# Nanobody substitutions at a strand and helix surface of a DUF7684 protein

The surface this nanobody covers combines the target's C-terminal strand with a neighbouring helical stretch, offering backbone hydrogen-bond partners, hydrophobic side chains and several acidic groups. The target is a DUF7684 domain-containing protein from Pseudomonadota, and the sequence may represent just one domain.

Target sequence: MKKIVLLSNKKYSAESEDFLLSLINQGCELICFVGLDCESWEEAMDELAIGDGSNPKYITTTSHPAESLDEVINMAKHMKTGGSNNINVIEV

Starting nanobody: QVQLQESGGGLVMTGGSLRLSCAVSGRTSSILTVAWFRQAPGKEREFVSGMSWDGSSTYSADSVKDRFTISRDKTKNTVYLQMNSLKPEDTAVYYCAATQVLFYNDPGDEDLYLYWGQGTQVTVSS

This is the structural model for those sequences.
């Protein structure tokens, strides 16, 4: 899984940490956050990707507090990744 | 944590029926989607059928959509897979899986599933 658009309906909390880690560990290259508290979701993903700093993962993260899901999906289509251009659109 | 335990597997004749169960326990409030996957010997694990936890949406792979039905008993936190008109090619280990996301498109990406059971064997004989 390379490109994700994640629509959030809840504030970020530690209970979602394992899910974000699983995306990182399985090769996420781009994730675009939209919806409730999306800036905090992006910050959490960035921090998890860096870890303690000794082996950071290269993941492009964005957050879109003022854009619609459709606008973010369209933007994600134009962003580069190393593999497939398939976009997984999910909601939490 | 969330724990999943499959049951109901076994040996069944071609054309027969079988009902798999998946008991879901632990912190189930975070679950938004549950699904069944299967893995035949020598093949990659593949999506079979999935549903939103609230029951509003269901999804099935084309190869099973006329024969298999996913359902959930909300009072017991149990997910079922009703398998009818079974064929030898349905022989596989069947896994229950859960995730804290909802899908707008293809729910068959196993990488999005955080919680997995250990599987139950289904064998369809001629």
């Amino acid at each position: 899984m390379k490109k994700i658009v994640l629509l959030s309906n809840k504030k970020y909390s530690a209970e979602s940490e394992d899910f974000l880690l699983s995306l990182i560990n399985q090769g996420c290259e781009l994730i675009c956050f939209v919806g409730l508290d999306c800036e905090s979701w992006e910050e959490a993903m960035d921090e998890l990707a860096i870890g303690d700093g000794s082996n950071p993962k290269y993941i492009t993260t964005t957050s879109h507090p003022a854009e619609s899901l459709d606008e973010v999906i369209n933007m994600a289509k134009h962003m580069k990744t190393g593999g497939s251009n398939n976009i997984n659109v999910i909601e939490v | 944590q969330v724990q999943l335990q499959e049951s109901g597997g076994g040996l069944v004749m071609t054309g027969g029926s079988l009902r798999l169960s998946c008991a879901v326990s632990g912190r189930t409030s975070s679950i938004l989607t549950v699904a069944w996957f299967r893995q035949a010997p020598g093949k990659e694990r593949e999506f079979v059928s999935g549903m939103s936890w609230d029951g509003s949406s269901t999804y099935s792979a084309d190869s099973v959509k006329d024969r298999f039905t996913i359902s959930r008993d909300k009072t017991k936190n149990t997910v079922y897979l009703q398998m009818n008109s079974l064929k030898p090619e349905d022989t596989a280990v069947y896994y229950c899986a859960a995730t804290q996301v909802l899908f707008y498109n293809d729910p068959g990406d196993e990488d999005l599933y955080l919680y997995w059971g250990q599987g139950t064997q289904v064998t369809v004989s001629s």

All structures and binding effects described here are computed, and none has been measured. Numbering is sequential along each chain, with no antibody scheme applied.

The starting nanobody docks through CDR3. Its L102 and Y104 pair backbone to backbone with target E91 and V89, while its Q100, V101 and L112 gather around target F19. Each design is compared with the parent, meaning the best design so far.

## L102A/N105E/D109E

Predicted binding is sharply reduced by L102A/N105E/D109E. In the parent, N105 hydrogen-bonds to the backbone of target I87 and V89, and D109 to target N88. Glutamate cannot donate hydrogen bonds as asparagine does, which may matter, but the variant has no reliable pose to check.

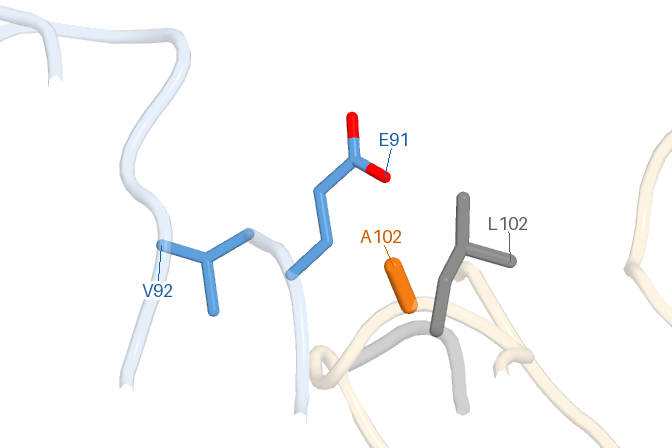
L102A overlaid on the parent's pose near target E91 and V92, with the old side chain gray, the new one orange and target residues blue. The close-ups each come from a single predicted structure, whose polar contacts are dashed; the discussion ignores those that don't recur across predictions.

## Q100W

Q100W alone makes the modelled interaction much weaker. The parent's glutamine rests against target F19, and with tryptophan the model cannot place the nanobody confidently. An aromatic partner for F19 sounds attractive, but the indole is probably too bulky here.

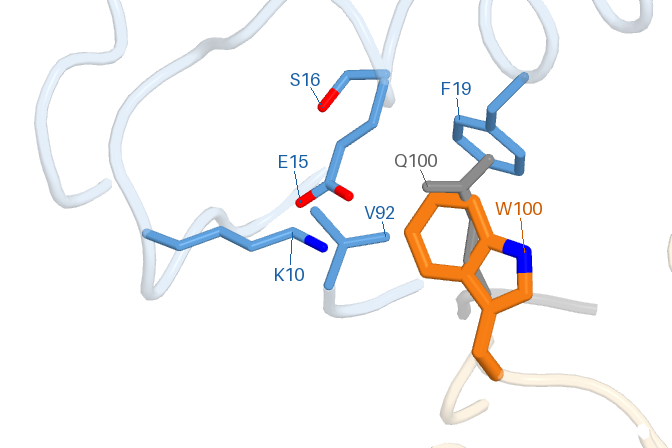
Q100W with target K10, E15, S16, F19 and V92.

## R27L/Y104F/L114Y

The R27L/Y104F/L114Y design scores far below the parent. Binder R27 has no stable contact to lose, whereas Y104 hydrogen-bonds to target E91 and L114 leans on target D18. The missing hydroxyl at 104 and the larger ring at 114 are both suspects, with no dependable complex to separate them.

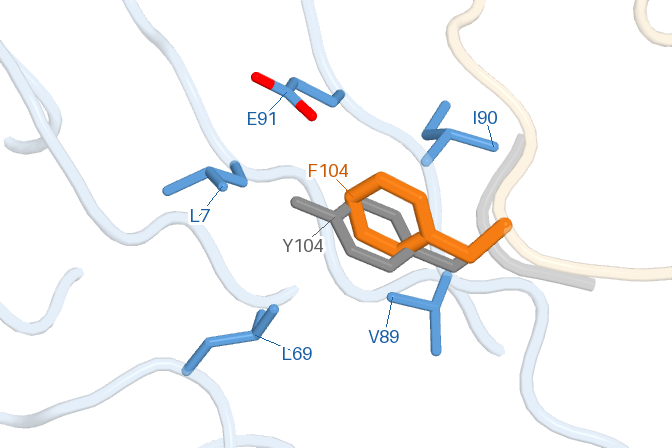
Y104F superimposed on the parent's pose among target L7, L69, V89, I90 and E91.

## D109E/L112V/L114A

With D109E/L112V/L114A, the nanobody is much less likely to bind, by the model. The parent's L112 sits against target M1, F19 and I90, and its L114 against D18. Shortening both leucines plausibly strips away packing, although the new arrangement is uncertain.

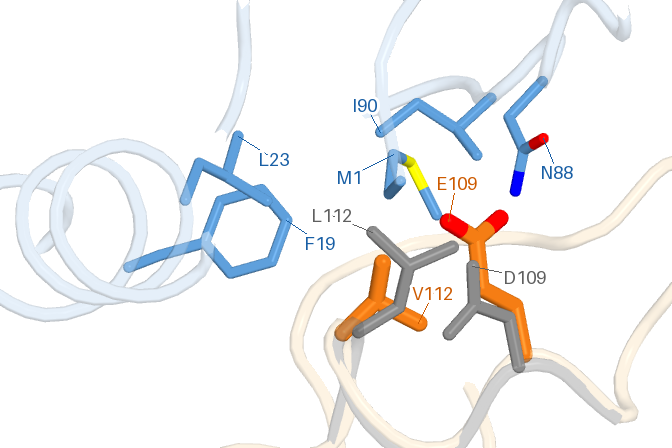
L112V and D109E on the parent's pose, with target M1, F19, L23, N88 and I90.

## R27K/Y104F/D111S

R27K/Y104F/D111S is predicted to diminish binding. Phenylalanine again lacks the hydroxyl for target E91, and serine shortens the binder side chain lying against target Q26. No trustworthy docking emerges, so either explanation is tentative.

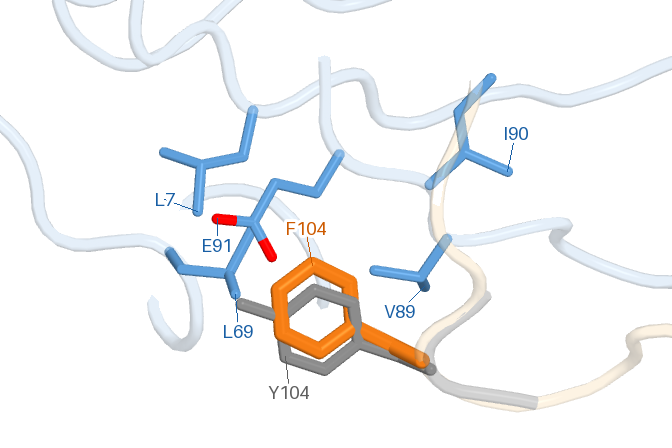
Y104F beside target L7, L69, V89, I90 and E91.

## T99V/L102I/Y104E

The modelled interaction gets far weaker with T99V/L102I/Y104E. The parent's Y104 spreads across target L7, L69, V89, I90 and E91. Glutamate would remove that ring and bring negative charge near E91, a likely penalty, though the pose is unresolved and the other substitutions may contribute.

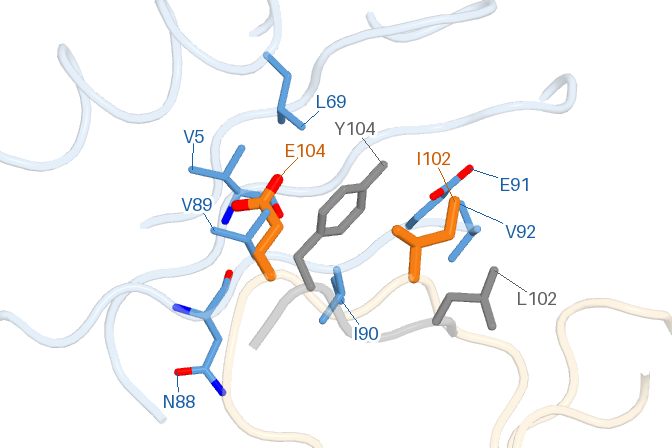
Y104E and L102I laid over the parent's pose, with target V5, L69 and N88 through V92.

## L32Y/N105S/D111N

L32Y/N105S/D111N greatly reduces predicted binding. In the parent, L32 only grazes target E91, D111 meets target Q26, and N105 bonds to the target backbone. Serine may be too short to maintain those bonds, but the model offers no firm geometry.

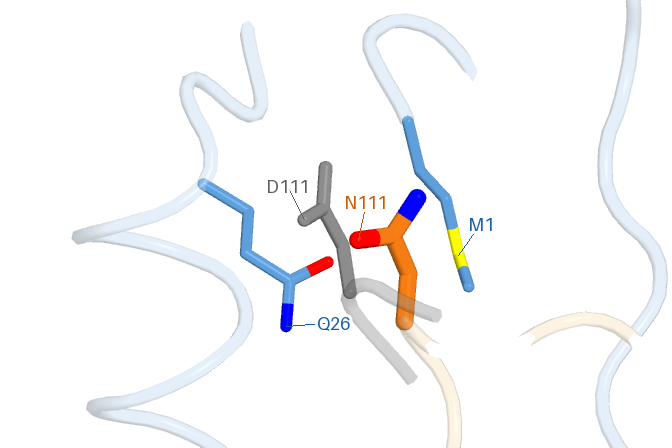
D111N with target M1 and Q26.

## L102S/Y104R

The L102S/Y104R pair scores below the parent. Both positions normally pair with the target strand, and the variant's placement is doubtful. Serine favors strand structure less than leucine and might loosen that pairing, but its effect cannot be separated from arginine's.

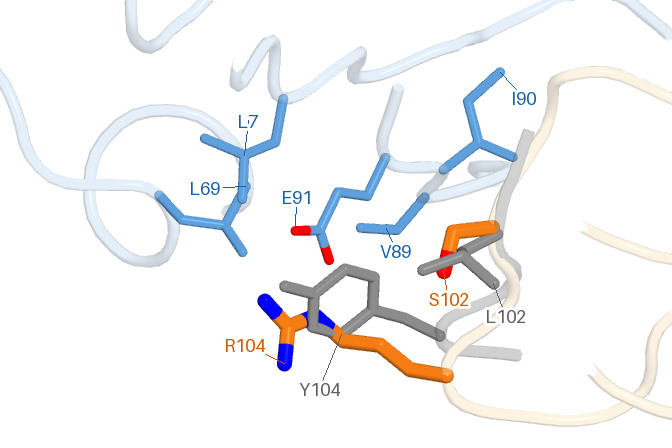
Y104R and L102S overlaid on the parent's pose near target L7, L69, V89, I90 and E91.

## L32K/F103S/D109N

L32K/F103S/D109N greatly improves predicted binding, and this design becomes the parent. All three new residues make only glancing contact: K32 with target V92, S103 with V89 and I90, and N109 with M1 and N88. Gone are F103's packing against target I90 and D109's hydrogen bond to target N88.

Elsewhere, binder Q100 gains a hydrogen bond to the target E15 backbone, and binder D111 a backbone hydrogen bond to target Q26. Binder Y104 and L112 lose some packing. The loop seems to resettle, but the contacts neither fully explain the gain nor single out one substitution.

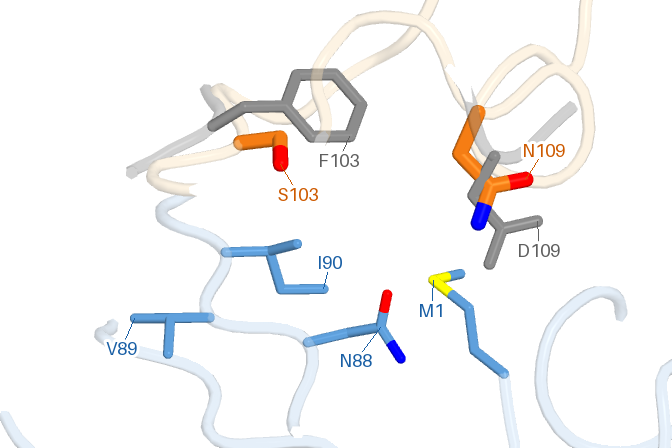
D109N and F103S with target M1, N88, V89 and I90.

## S103F/N109D/L114N

S103F/N109D/L114N, which includes two reversions, scores far below the new parent. F103 lies against target M1 and I90, and D109 against Q26, but N114 loses the leucine's contact with target D18. Binder Q100 also gives up its bond to target E15, and V101 its packing against target V92. Added contact in one place apparently fails to repay losses elsewhere.

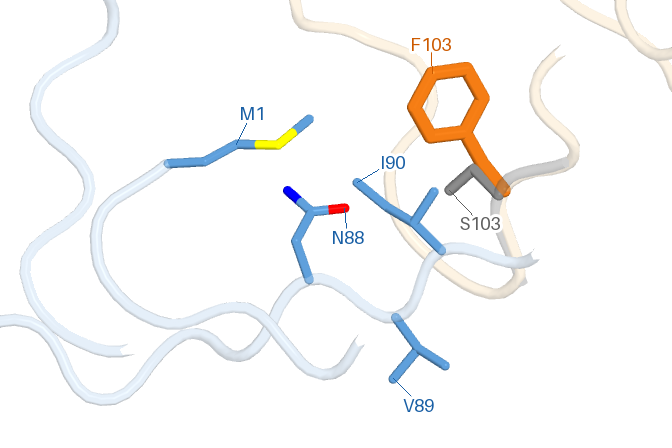
S103F beside target M1, N88, V89 and I90.

## Q100E

Predicted binding is reduced by Q100E. The hydrogen bond to the target E15 backbone disappears, leaving faint contacts with target E15, F19, E91 and V92. Since size hardly changes, the likely causes are the lost amide donor and a negative charge near acidic neighbours.

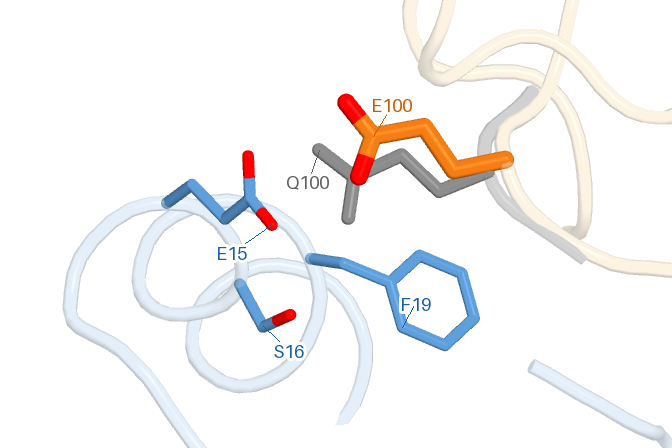
Q100E with target E15, S16 and F19.

## T99V

T99V is predicted to boost binding and is carried forward. Threonine only brushes target F19, whereas valine packs against it. Exchanging a hydroxyl for a methyl preserves the branched shape and presumably gives the ring a better nonpolar partner. Its earlier appearance alongside L102I/Y104E gave no sign of this benefit.

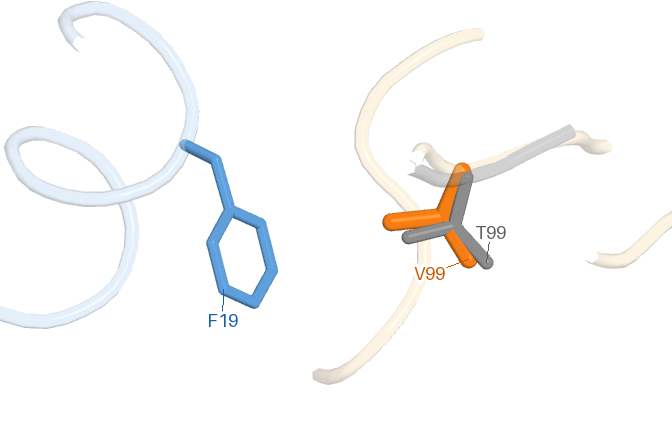
T99V next to target F19.

## V101L/L102Y/L112I

By the model, V101L/L102Y/L112I is far less likely to bind. The parent's V101 nestles among target F19, I90, E91 and V92, with L102 on target E91 and L112 on M1. Larger or differently branched side chains may spoil that fit, though no convincing pose shows how.

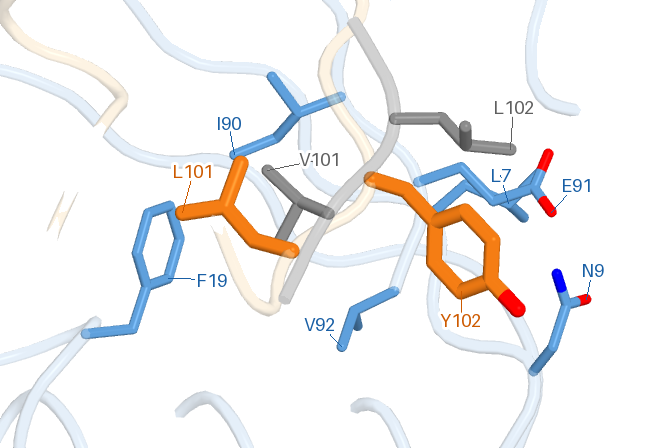
V101L and L102Y on the parent's pose, with target L7, N9, F19, I90, E91 and V92.

## Y104E/D111S/L112F

Y104E/D111S/L112F leaves the modelled interaction much weaker. Glutamate at 104 would again face target E91, while the other substitutions alter contacts with target Q26 and M1. Charge repulsion fits both Y104E designs, but neither isolates it or yields a reliable structure.

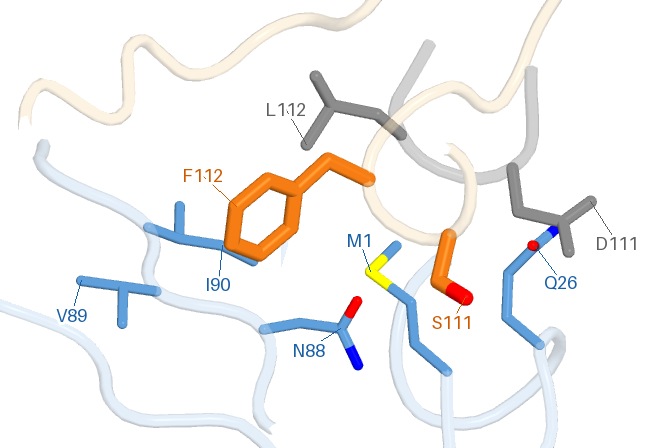
L112F and D111S with target M1, Q26, N88, V89 and I90.

## Q100E/Y104R

With Q100E/Y104R, predicted binding is essentially unchanged, so the parent stays. E100 loses the bond to target E15. R104 keeps the backbone pairing with target V89 and forms a salt bridge with E91, while giving up tyrosine's contact with L69. Because Q100E alone was unfavorable in an earlier parent, arginine may be compensating.

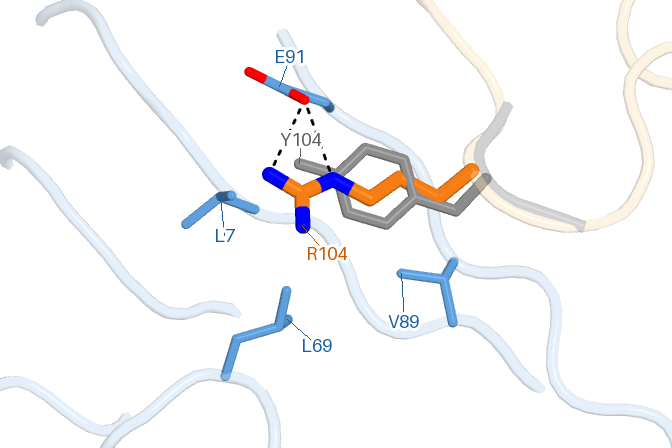
Y104R among target L7, L69, V89 and E91.

## Y104R/L114Y

Y104R/L114Y is predicted to diminish binding severely. The parent's L114 rests on target D18, and the variant cannot be docked with confidence. Arginine was just tolerated in this same parent, so suspicion falls on the bulky tyrosine at 114.

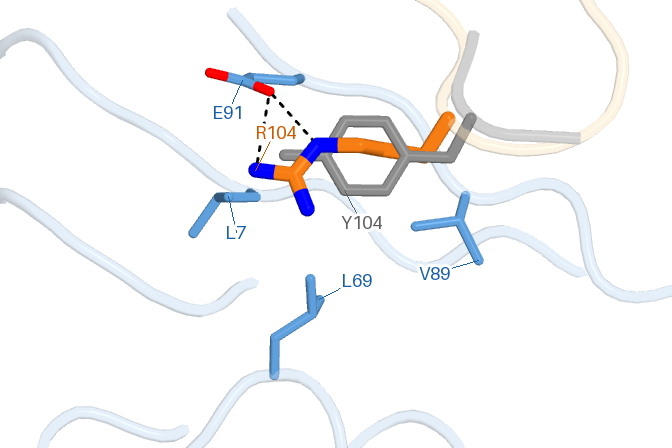
Y104R with target L7, L69, V89 and E91.

## Q100N/Y104R

The modelled interaction gets stronger with Q100N/Y104R, and both substitutions are kept. Asparagine retains an amide and the hydrogen bond to the target E15 backbone, while R104 salt-bridges to target E91. Binder N105 gains packing against target V89, and L112 against F19, as V101 and L102 lose theirs against E91.

Comparison with Q100E/Y104R supports a neutral amide at 100, without showing that asparagine itself beats glutamine.

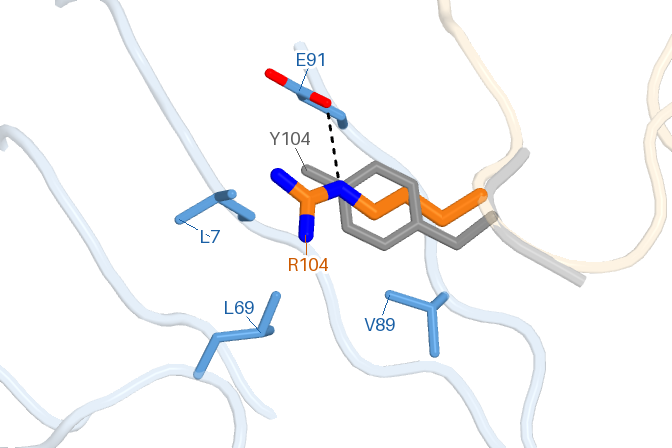
Y104R beside target L7, L69, V89 and E91.

## S30Q

S30Q scores about level with the parent and is not kept. Either side chain at this CDR1 position merely skims target E15, consistent with a peripheral site.

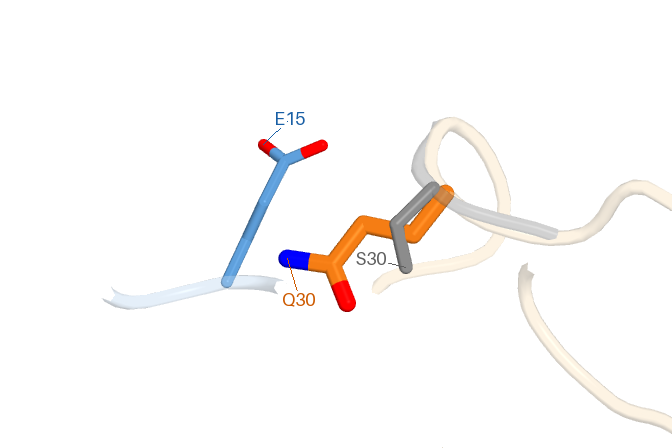
S30Q near target E15.

## N105Y

Predicted binding is heavily reduced by N105Y. Tyrosine still lies against target V89, but the hydrogen bonds to the I87 and V89 backbone vanish. This isolated change suggests that packing cannot replace the small amide's polar contacts.

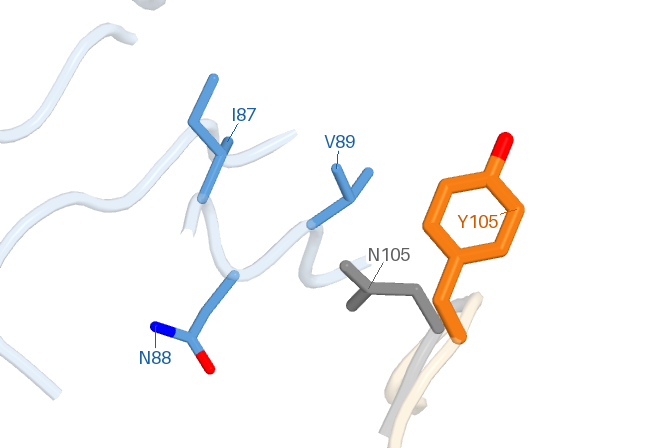
N105Y with target I87, N88 and V89.

## What this target wants from a binder

The best design comes from the Q100N/Y104R step and carries L32K/T99V/Q100N/F103S/Y104R/D109N. Its predicted binding is greatly improved over the start, with a confidently modelled interface.

Final nanobody: QVQLQESGGGLVMTGGSLRLSCAVSGRTSSIKTVAWFRQAPGKEREFVSGMSWDGSSTYSADSVKDRFTISRDKTKNTVYLQMNSLKPEDTAVYYCAAVNVLSRNDPGNEDLYLYWGQGTQVTVSS

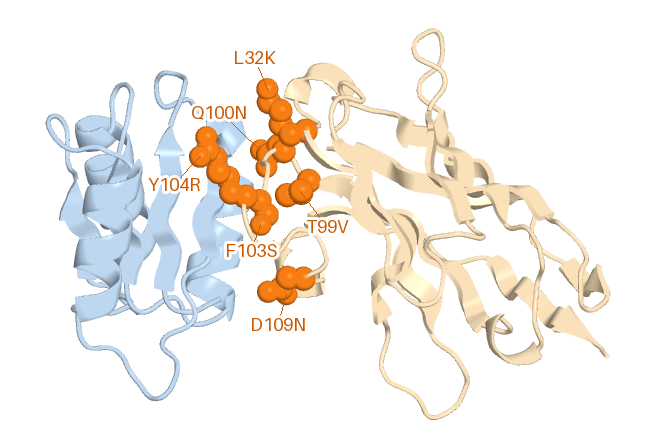
The final complex, with the target pale blue, the binder pale orange and side chains that differ from the start as orange spheres.

The predictions favor a CDR3 that pairs with the target strand through the backbones of 102 and 104, with asparagine at 105 bonding to target I87 and V89. At 104 they favor a partner for target E91, either tyrosine's hydroxyl or, in a suitable background, arginine's positive charge.

On the helical side, they favor modest aliphatic residues around target F19: valines at binder 99 and 101, and leucines at 112 and 114, the last also covering target D18. Position 100 suits a neutral amide that reaches the target E15 backbone, and binder D111 adds a backbone bond to target Q26. Binder K32, S103 and N109 are supported only as a group.

The clearest things to avoid, by the model, are tryptophan or glutamate at 100 and tyrosine at 105. Glutamate or phenylalanine at 104 and the replacements tried for V101, L102, L112 and L114 also fare poorly, although that evidence comes entirely from combined substitutions.